The antibody Fv described here covered a surface made of helices, strands and loops on a DUF2867 domain-containing protein from a candidate division NC10 bacterium. All structures and binding outcomes were computed, and none was measured.

Target: MPGGGRIDPADHLRRPWRVHALAAAERLALHDVWEVATPLAPGVTLAAWLEAFRGEPRSLASRALFGVRAALGRVLRLDPGSAGFVAAYQEPDEQLFRIANRTVTAFLHVSVADRRPRLAVYVRPKGRLGRAYMQLIEPFRRWVVYPAMLAAGGRAAVRLNRDHPSPRPLP

Starting design: VH: EVQLLESGGGLVQPGGSLRLSCAASGFTFEDYDMAWVRQAPGKGLEWVSLLESGDDEIYYADSVKGRFTISRDNSKNTLFLQMNRLRVEDTAVYFCVRKVPQFGNPFDLWGRGTLVTVSS VL: DIQMTQSPSTLSASVGDRVTMTCRASQTVYLFLAWYQQKPGKAPKLLIYQASSLQSGIPSRFSGSGSGTEFTLTISSLQPDDVATYYCQQGLLPYTFGLGTKVEIK

Modelled complex:
């Protein structure tokens, strides 16, 4: 995948991330980890990358699919699901965002490992409704959401790296 | 109007039982975590129990575990606290509180409280 | 359990003064810190959540700051309506509160 790919969750779990204690407290399981292929140049911070990532345009197909997902959630009487992630902490090499509603408790863990940004999703579906909702949206997440996010994350990294060139050009 | 109204407090002897009720109105009751917080006369605040939205998990303070039971009836928008084997130390005003279902979010709506007095 | 230590226990100041009170946690609570105001005979009222976010309907003279283990509530210009006891609360289970800071006017 040109923007990046899925990472073995065991690699993420072996790292001493702050998220582990909070995920255990809320009984969230690590669902998947995605890594941007482009490493950040020295001097490019996770905070800068995340800001640039949020500003990246999305494809028309991706925007339409998010609209369909939101409408489907309303029809099936699910909570709005995507109502604002709230920051739990913001450290130089990891930030944690969380959301909880009637159907799910979730963390979005944003980190940098070996200069590459990562997006890790921790989830606890609530009851039968929450489990059904997670199954319903799984193909959408796998085939549309994460590939688009990795591509946007890669574009953000490339753009920021151009603004922070290395002092020693490589041969 | 968004509000919580407790009832069921009163005087009870040590070892007795009491059931508190909390009527919720003005919001979608089942979307929120609900909890009980108590305040002994002239003292600070102590969290008692939490009931998460979505039926998923119940938590108790160690001081009440095994004696108190939190529950709710979504059809009546009512939260309950069954208190058994009451002790003098349980004497307090008991507040029904609402919490948004995000971990670490505060109690954003409080009832007026109901007084429970445990004395011989 | 995470112990919450508030200081001072009592604070006396004049109308218009800037007042500051602190809350210290025995271990990190990240940003999960709330401040409540309680007047005698009333239920507590939420002022600040997530350390620094002002609750809707609360006057802008109230502000919060801090993260980790040390947090501060500030009233930029004390008003007679601000006479109350102020509690901090950490948001990791089991939830715990500070013992309160009582604010009085001279």

Numbering is sequential along each chain. Binder residues are marked VH or VL, and unmarked residues belong to the target.

## Candidate 1

Against the target, D to S at position 31 of VH made for a worse predicted binder. The substitution removed a negative charge from CDR-H1. Neither this candidate nor the starting design could be placed reliably on the target, so no contact explained the drop.

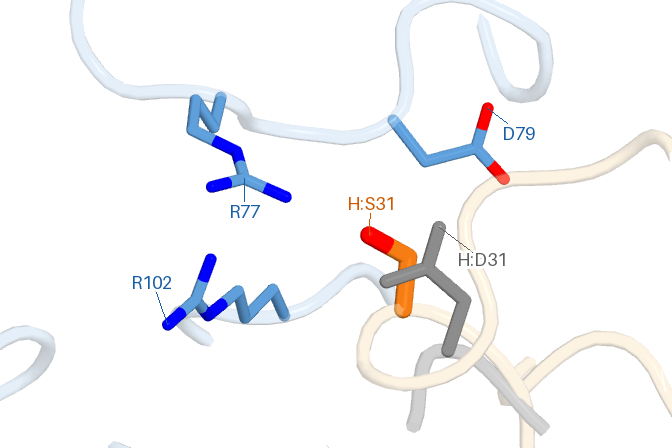
D to S at VH position 31 is shown with target R77, D79 and R102, the old side chain in gray, the new in orange and the target's residues in blue. The close-ups each come from a single predicted structure, whose polar contacts are dashed; only those that persist from model to model count as bonds in the text.

## Candidate 2

With Y to F at position 59 of VH, the binder was predicted to grip the target worse. This CDR-H2 residue kept its ring and lost its hydroxyl, but docking remained too uncertain to show why that mattered.

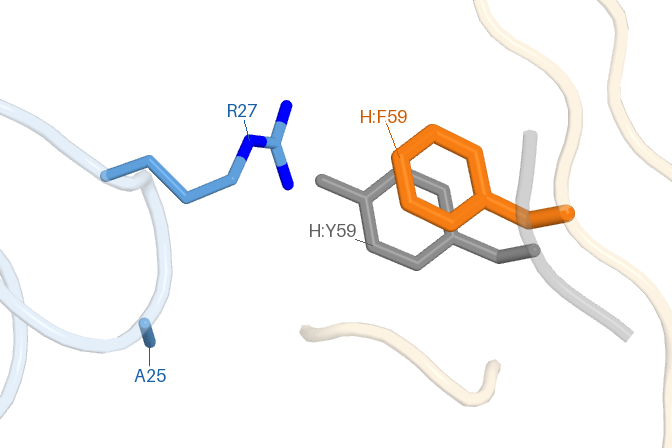
Y to F at VH position 59 is shown with target A25 and R27.

## Candidate 3

According to the structural model, G to S at position 54 of VH decreased binding. Serine allows less backbone freedom than glycine, which may have hindered CDR-H2, though there was no dependable complex to check.

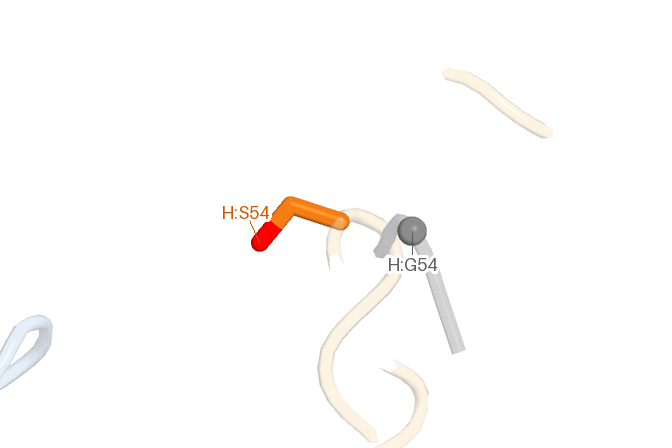
G to S at VH position 54 is shown with the old binder overlaid on the new pose and no target residue in range.

## Candidate 4

The binder with Y to N at position 30 of VL was expected to bind less avidly than the running best, still the starting design. A small amide replaced an aromatic ring in CDR-L1, and the binding mode stayed unresolved.

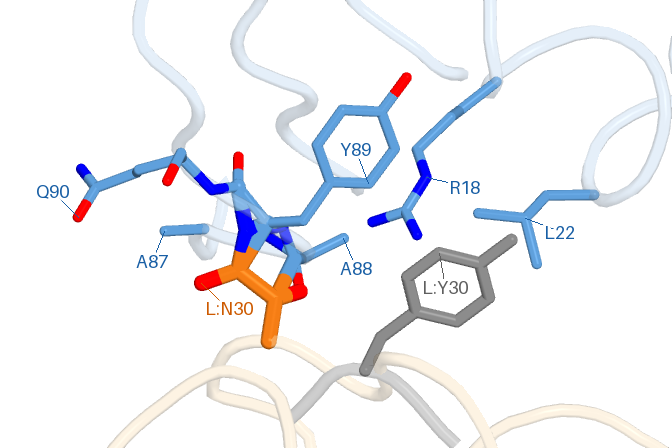
Y to N at VL position 30 is shown with target residues including L22, A88 and Y89.

## Candidate 5

Four VH substitutions came together: E to D at position 30, D to S at 31, Y to F at 59 and P to D at 101. They made for a far better predicted binder, which became the running best.

A well-defined complex appeared. VH D101, in CDR-H3, formed salt bridges with R98 and K126, hydrogen-bonded to T105 and lay against A100, although it also sat near the like charge of E26. VH F59 rested against R27, VH S31 grazed R102, and VH D30 made no lasting contact.

A carboxylate plausibly suited this basic pocket better than proline, which cannot pair with a charge. Still, no single substitution could take the credit, and those at VH 31 and 59 had each fared worse alone.

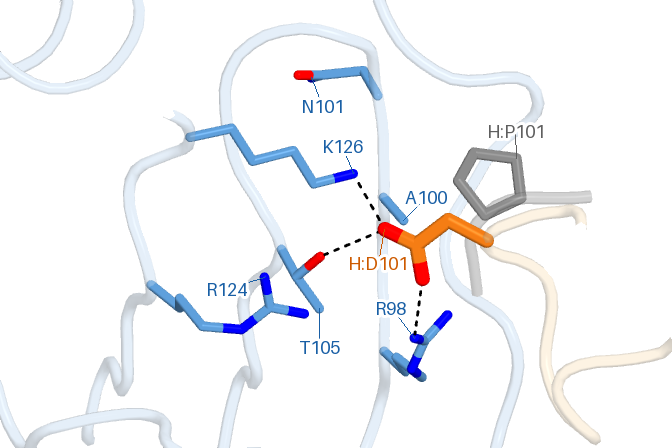
P to D at VH position 101 is shown with target residues including R98, A100, T105 and K126.

## Candidate 6

With E to D at position 57 of VH, the modelled grip was about the same, and the running best stood. Both acids formed a salt bridge with R27, suggesting that charge mattered more than reach at this CDR-H2 position.

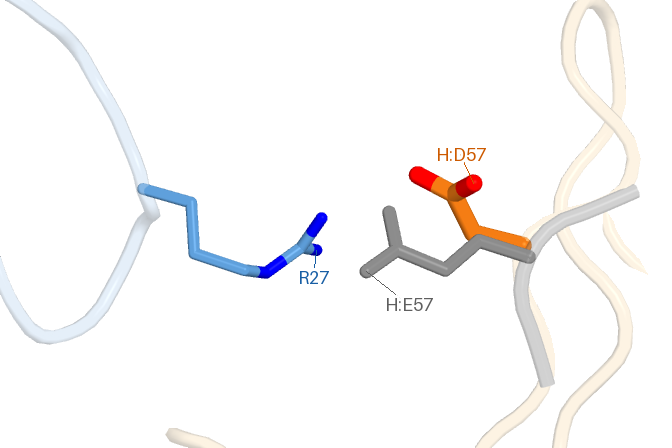
E to D at VH position 57 is shown with target R27.

## Candidate 7

In the model, F to L at position 59 of VH greatly decreased binding. The ring had lain against R27, and with leucine the binder had no reliable placement. An arginine can stack on a flat aromatic face, which branched leucine probably could not imitate.

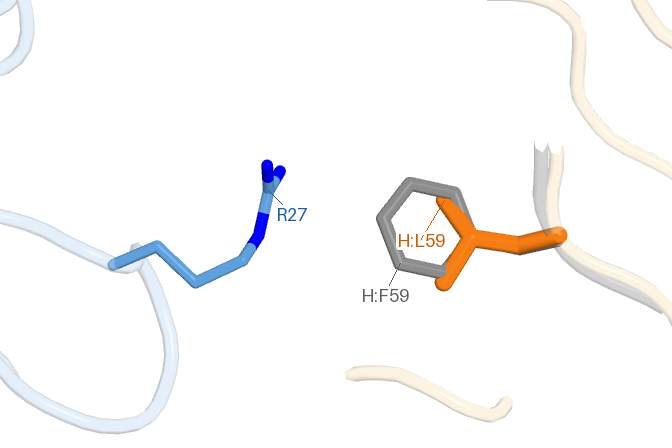
F to L at VH position 59 is shown on the earlier design's pose with target R27.

## Candidate 8

This candidate combined F to Q at position 59 and Q to W at 102 of VH with Y to I at 30 and F to E at 32 of VL. It was expected to bind far less avidly than the running best, and its docking was uncertain.

It gave up the rings of VH F59 against R27, VL Y30 against L22 and Y89, and VL F32 against L22 and E26. The new VL glutamate risked repelling E26, while tryptophan added bulk where VH Q102 had only brushed R98. Their separate effects were unknown.

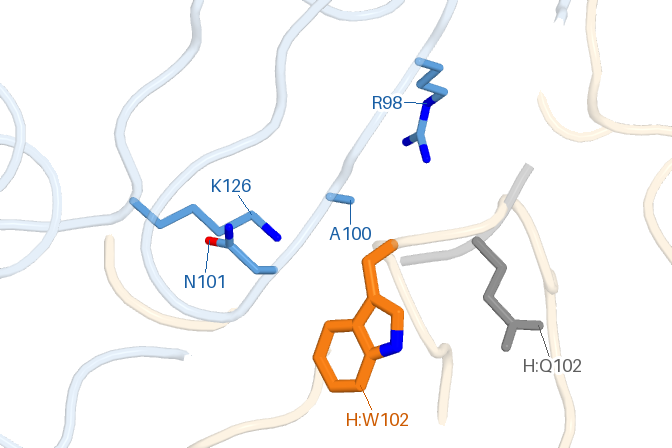
Q to W at VH position 102 is shown on the earlier design's pose with target R98, A100, N101 and K126.

## Candidate 9

N to D at position 105 of VH made for a far worse predicted binder, with no settled orientation. The neutral CDR-H3 amide had lightly touched E26 and R98. Since the shape hardly changed, repulsion from E26 was a likely cause, perhaps compounded by the acidic VH D101.

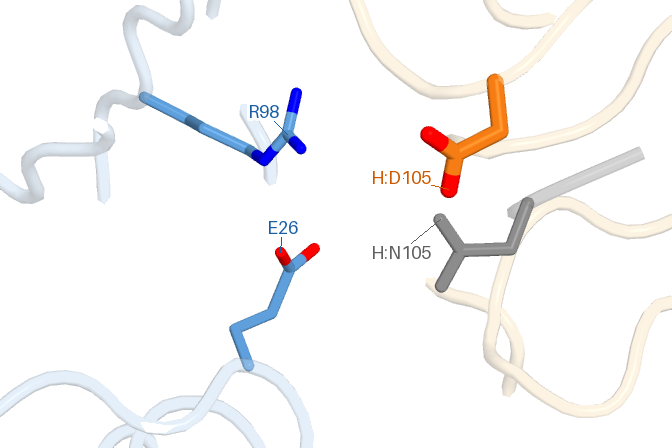
N to D at VH position 105 is shown with target E26 and R98.

## Candidate 10

VL received Y to K at position 30, F to Y at 32, L to K at 92 and L to I at 93. With these, the predicted grip was far worse and the complex became ill-defined.

Both CDR-L1 rings had covered L22. In CDR-L3, VL L92 had skimmed L22 and A25, and VL L93 had skimmed R27. Lysines around the nonpolar L22 may have been costly, but no substitution was tested alone.

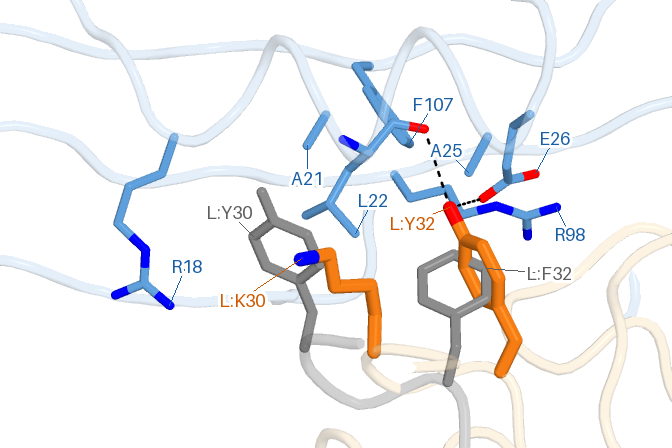
F to Y at VL position 32 and Y to K at VL position 30 are shown with target residues including L22, E26 and R98.

## Candidate 11

According to the model, F to D at position 103 of VH sharply decreased binding, leaving no trustworthy pose. This CDR-H3 ring had nestled against V86, A88 and R98. Aspartate might have paired with the arginine, but was probably a poor neighbour for the two nonpolar residues.

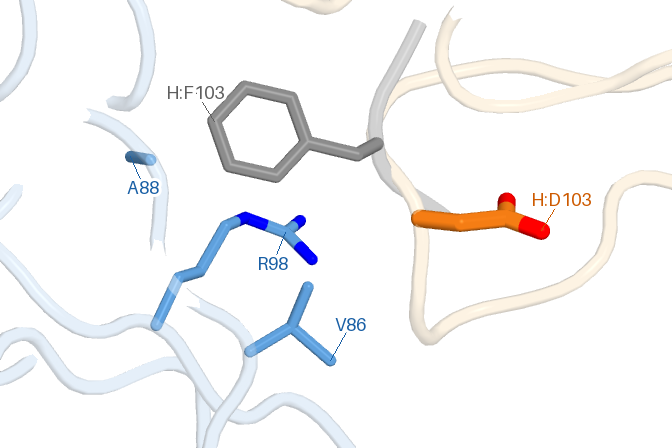
F to D at VH position 103 is shown with target V86, A88 and R98.

## Candidate 12

The binder with Y to H at position 95 of VL was expected to bind more avidly than the running best, and replaced it. Neither side chain held a steady contact from this CDR-L3 position, so the effect seemed indirect.

The pose shifted. The backbone of VH D101 gained a hydrogen bond to R98, while VH Q102 gained one to the G84 backbone and settled against I99. VH D55 lost its salt bridge with R131, and VH F103 moved off A88 and R98.

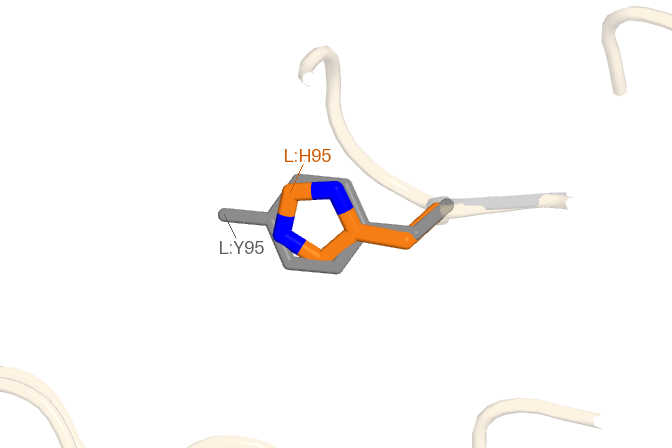
Y to H at VL position 95 is shown with the old binder overlaid on the new pose and no target residue in range.

## Candidate 13

Here G to H at position 54 and D to G at 108 of VH joined L to T at 31 and Y to H at 49 of VL. They made for a far worse predicted binder that could not be docked with confidence.

VH G54 had just reached K126 and G127, where histidine may have been too bulky. VL L31 had lain against A87 and A88, with a backbone-to-backbone hydrogen bond to A88, and threonine offered less nonpolar surface. VH D108 and VL Y49 had made no persistent contact. The cause could not be narrowed to one substitution.

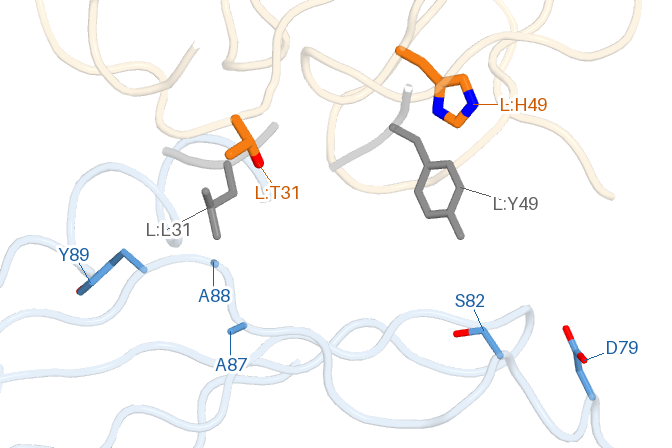
L to T at VL position 31 and Y to H at VL position 49 are shown with target residues including A87, A88 and Y89.

## Candidate 14

With S to G at position 31, F to Y at 59, V to W at 100 and N to D at 105, all in VH, the computed grip was far worse and the placement unreliable. VH S31 had grazed R102, VH F59 had met R27, and VH V100 had no steady target partner. The aspartate, which may again have repelled E26, had been damaging alone in candidate 9, but the others could have contributed.

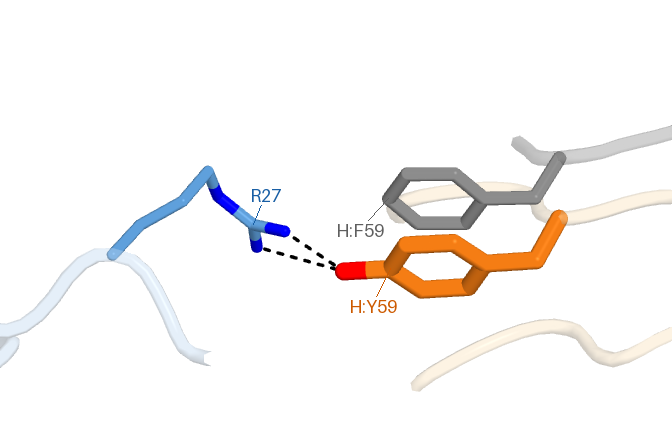
F to Y at VH position 59 is shown with target R27.

## Candidate 15

In the model, P to R at position 94 of VL greatly decreased binding, and no clear pose remained. The proline had made no lasting target contact, so contacts did not explain this. It may have held CDR-L3 in shape, or the added positive charge may have suited the arginine-rich site poorly.

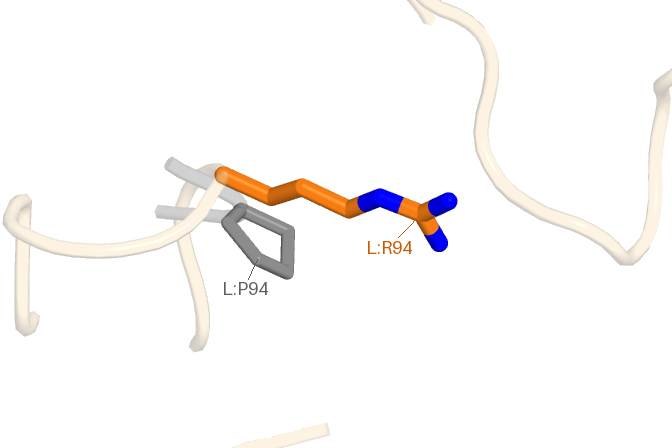
P to R at VL position 94 is shown with no target residue in range.

## Candidate 16

The binder with P to A at position 106 of VH was expected to bind more avidly than the running best, and was carried forward. Neither residue steadily touched the target, but removing proline's constraint may have let CDR-H3 settle differently.

VH D55 regained its salt bridge with R131 and hydrogen-bonded to the G127 backbone. VH D101 escaped the like charge of E26 at the cost of its salt bridge with R98, and VH Q102 left I99.

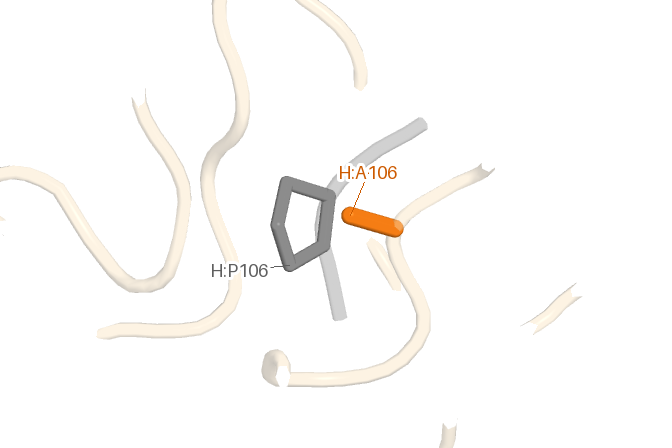
P to A at VH position 106 is shown with no target residue in range.

## Candidate 17

Against the target, F to Y at position 59 of VH made for a worse predicted binder. Tyrosine hydrogen-bonded to R27 where phenylalanine had packed, and VH E57 lost its salt bridge with that arginine. The hydroxyl apparently competed with a better partner. This preference depended on context, since tyrosine had fared better in the starting design.

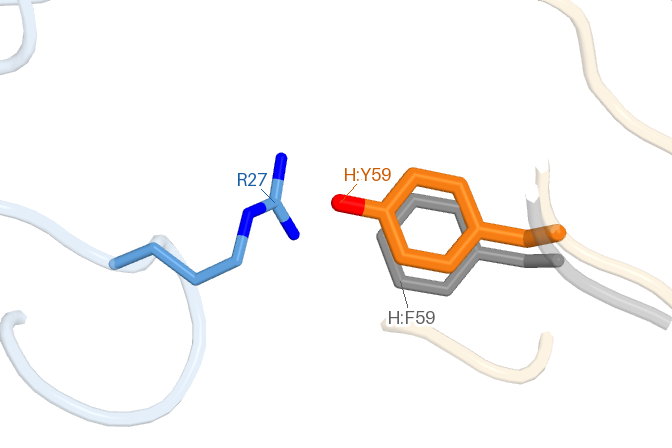
F to Y at VH position 59 is shown with target R27.

## What the predictions favor

Candidate 16 was the best overall, with a confidently modelled interface and far better predicted binding than the start. It kept the four VH substitutions of candidate 5, Y to H at position 95 of VL, and P to A at position 106 of VH.

Final design: VH: EVQLLESGGGLVQPGGSLRLSCAASGFTFDSYDMAWVRQAPGKGLEWVSLLESGDDEIFYADSVKGRFTISRDNSKNTLFLQMNRLRVEDTAVYFCVRKVDQFGNAFDLWGRGTLVTVSS VL: DIQMTQSPSTLSASVGDRVTMTCRASQTVYLFLAWYQQKPGKAPKLLIYQASSLQSGIPSRFSGSGSGTEFTLTISSLQPDDVATYYCQQGLLPHTFGLGTKVEIK

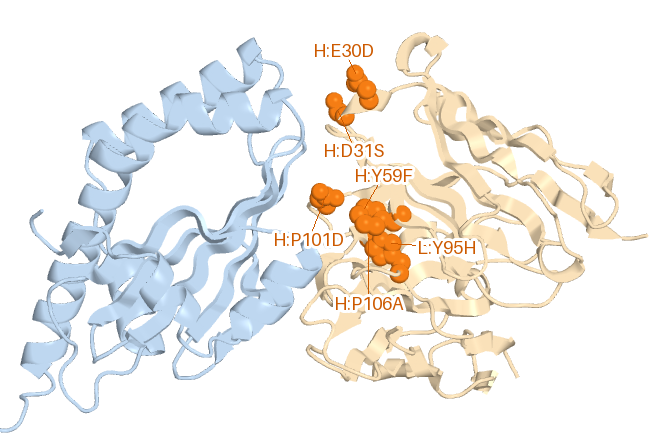
The final complex is shown with the target in pale blue, the binder in pale orange and side chains that differ from the start as orange spheres.

The predictions favored VH acids facing the target's basic residues. VH D33 and D101 paired with K126, VH E52 with R27 and R124, and VH D55 with R131. VH E57 also paired with R27, and aspartate had served about as well there. Several of these acids were never varied, so their value was inferred from contacts.

Aromatic and nonpolar side chains carried most of the rest. VH F59 lay against R27, and VH Y32, alongside VH S31, against R102. VL Y30 and F32 covered L22, reaching Y89 and the E26 and R98 pair respectively, while VL L31 met A88.

The predictions argued against adding acid indiscriminately, particularly at VH 103 and 105. They also disfavored leucine or tyrosine at VH 59 in the docked binder, arginine at VL 94, and combined changes that disturbed the CDR-L1 side chains. Loop positions without direct contacts mattered too, with histidine preferred to tyrosine at VL 95 and alanine to proline at VH 106.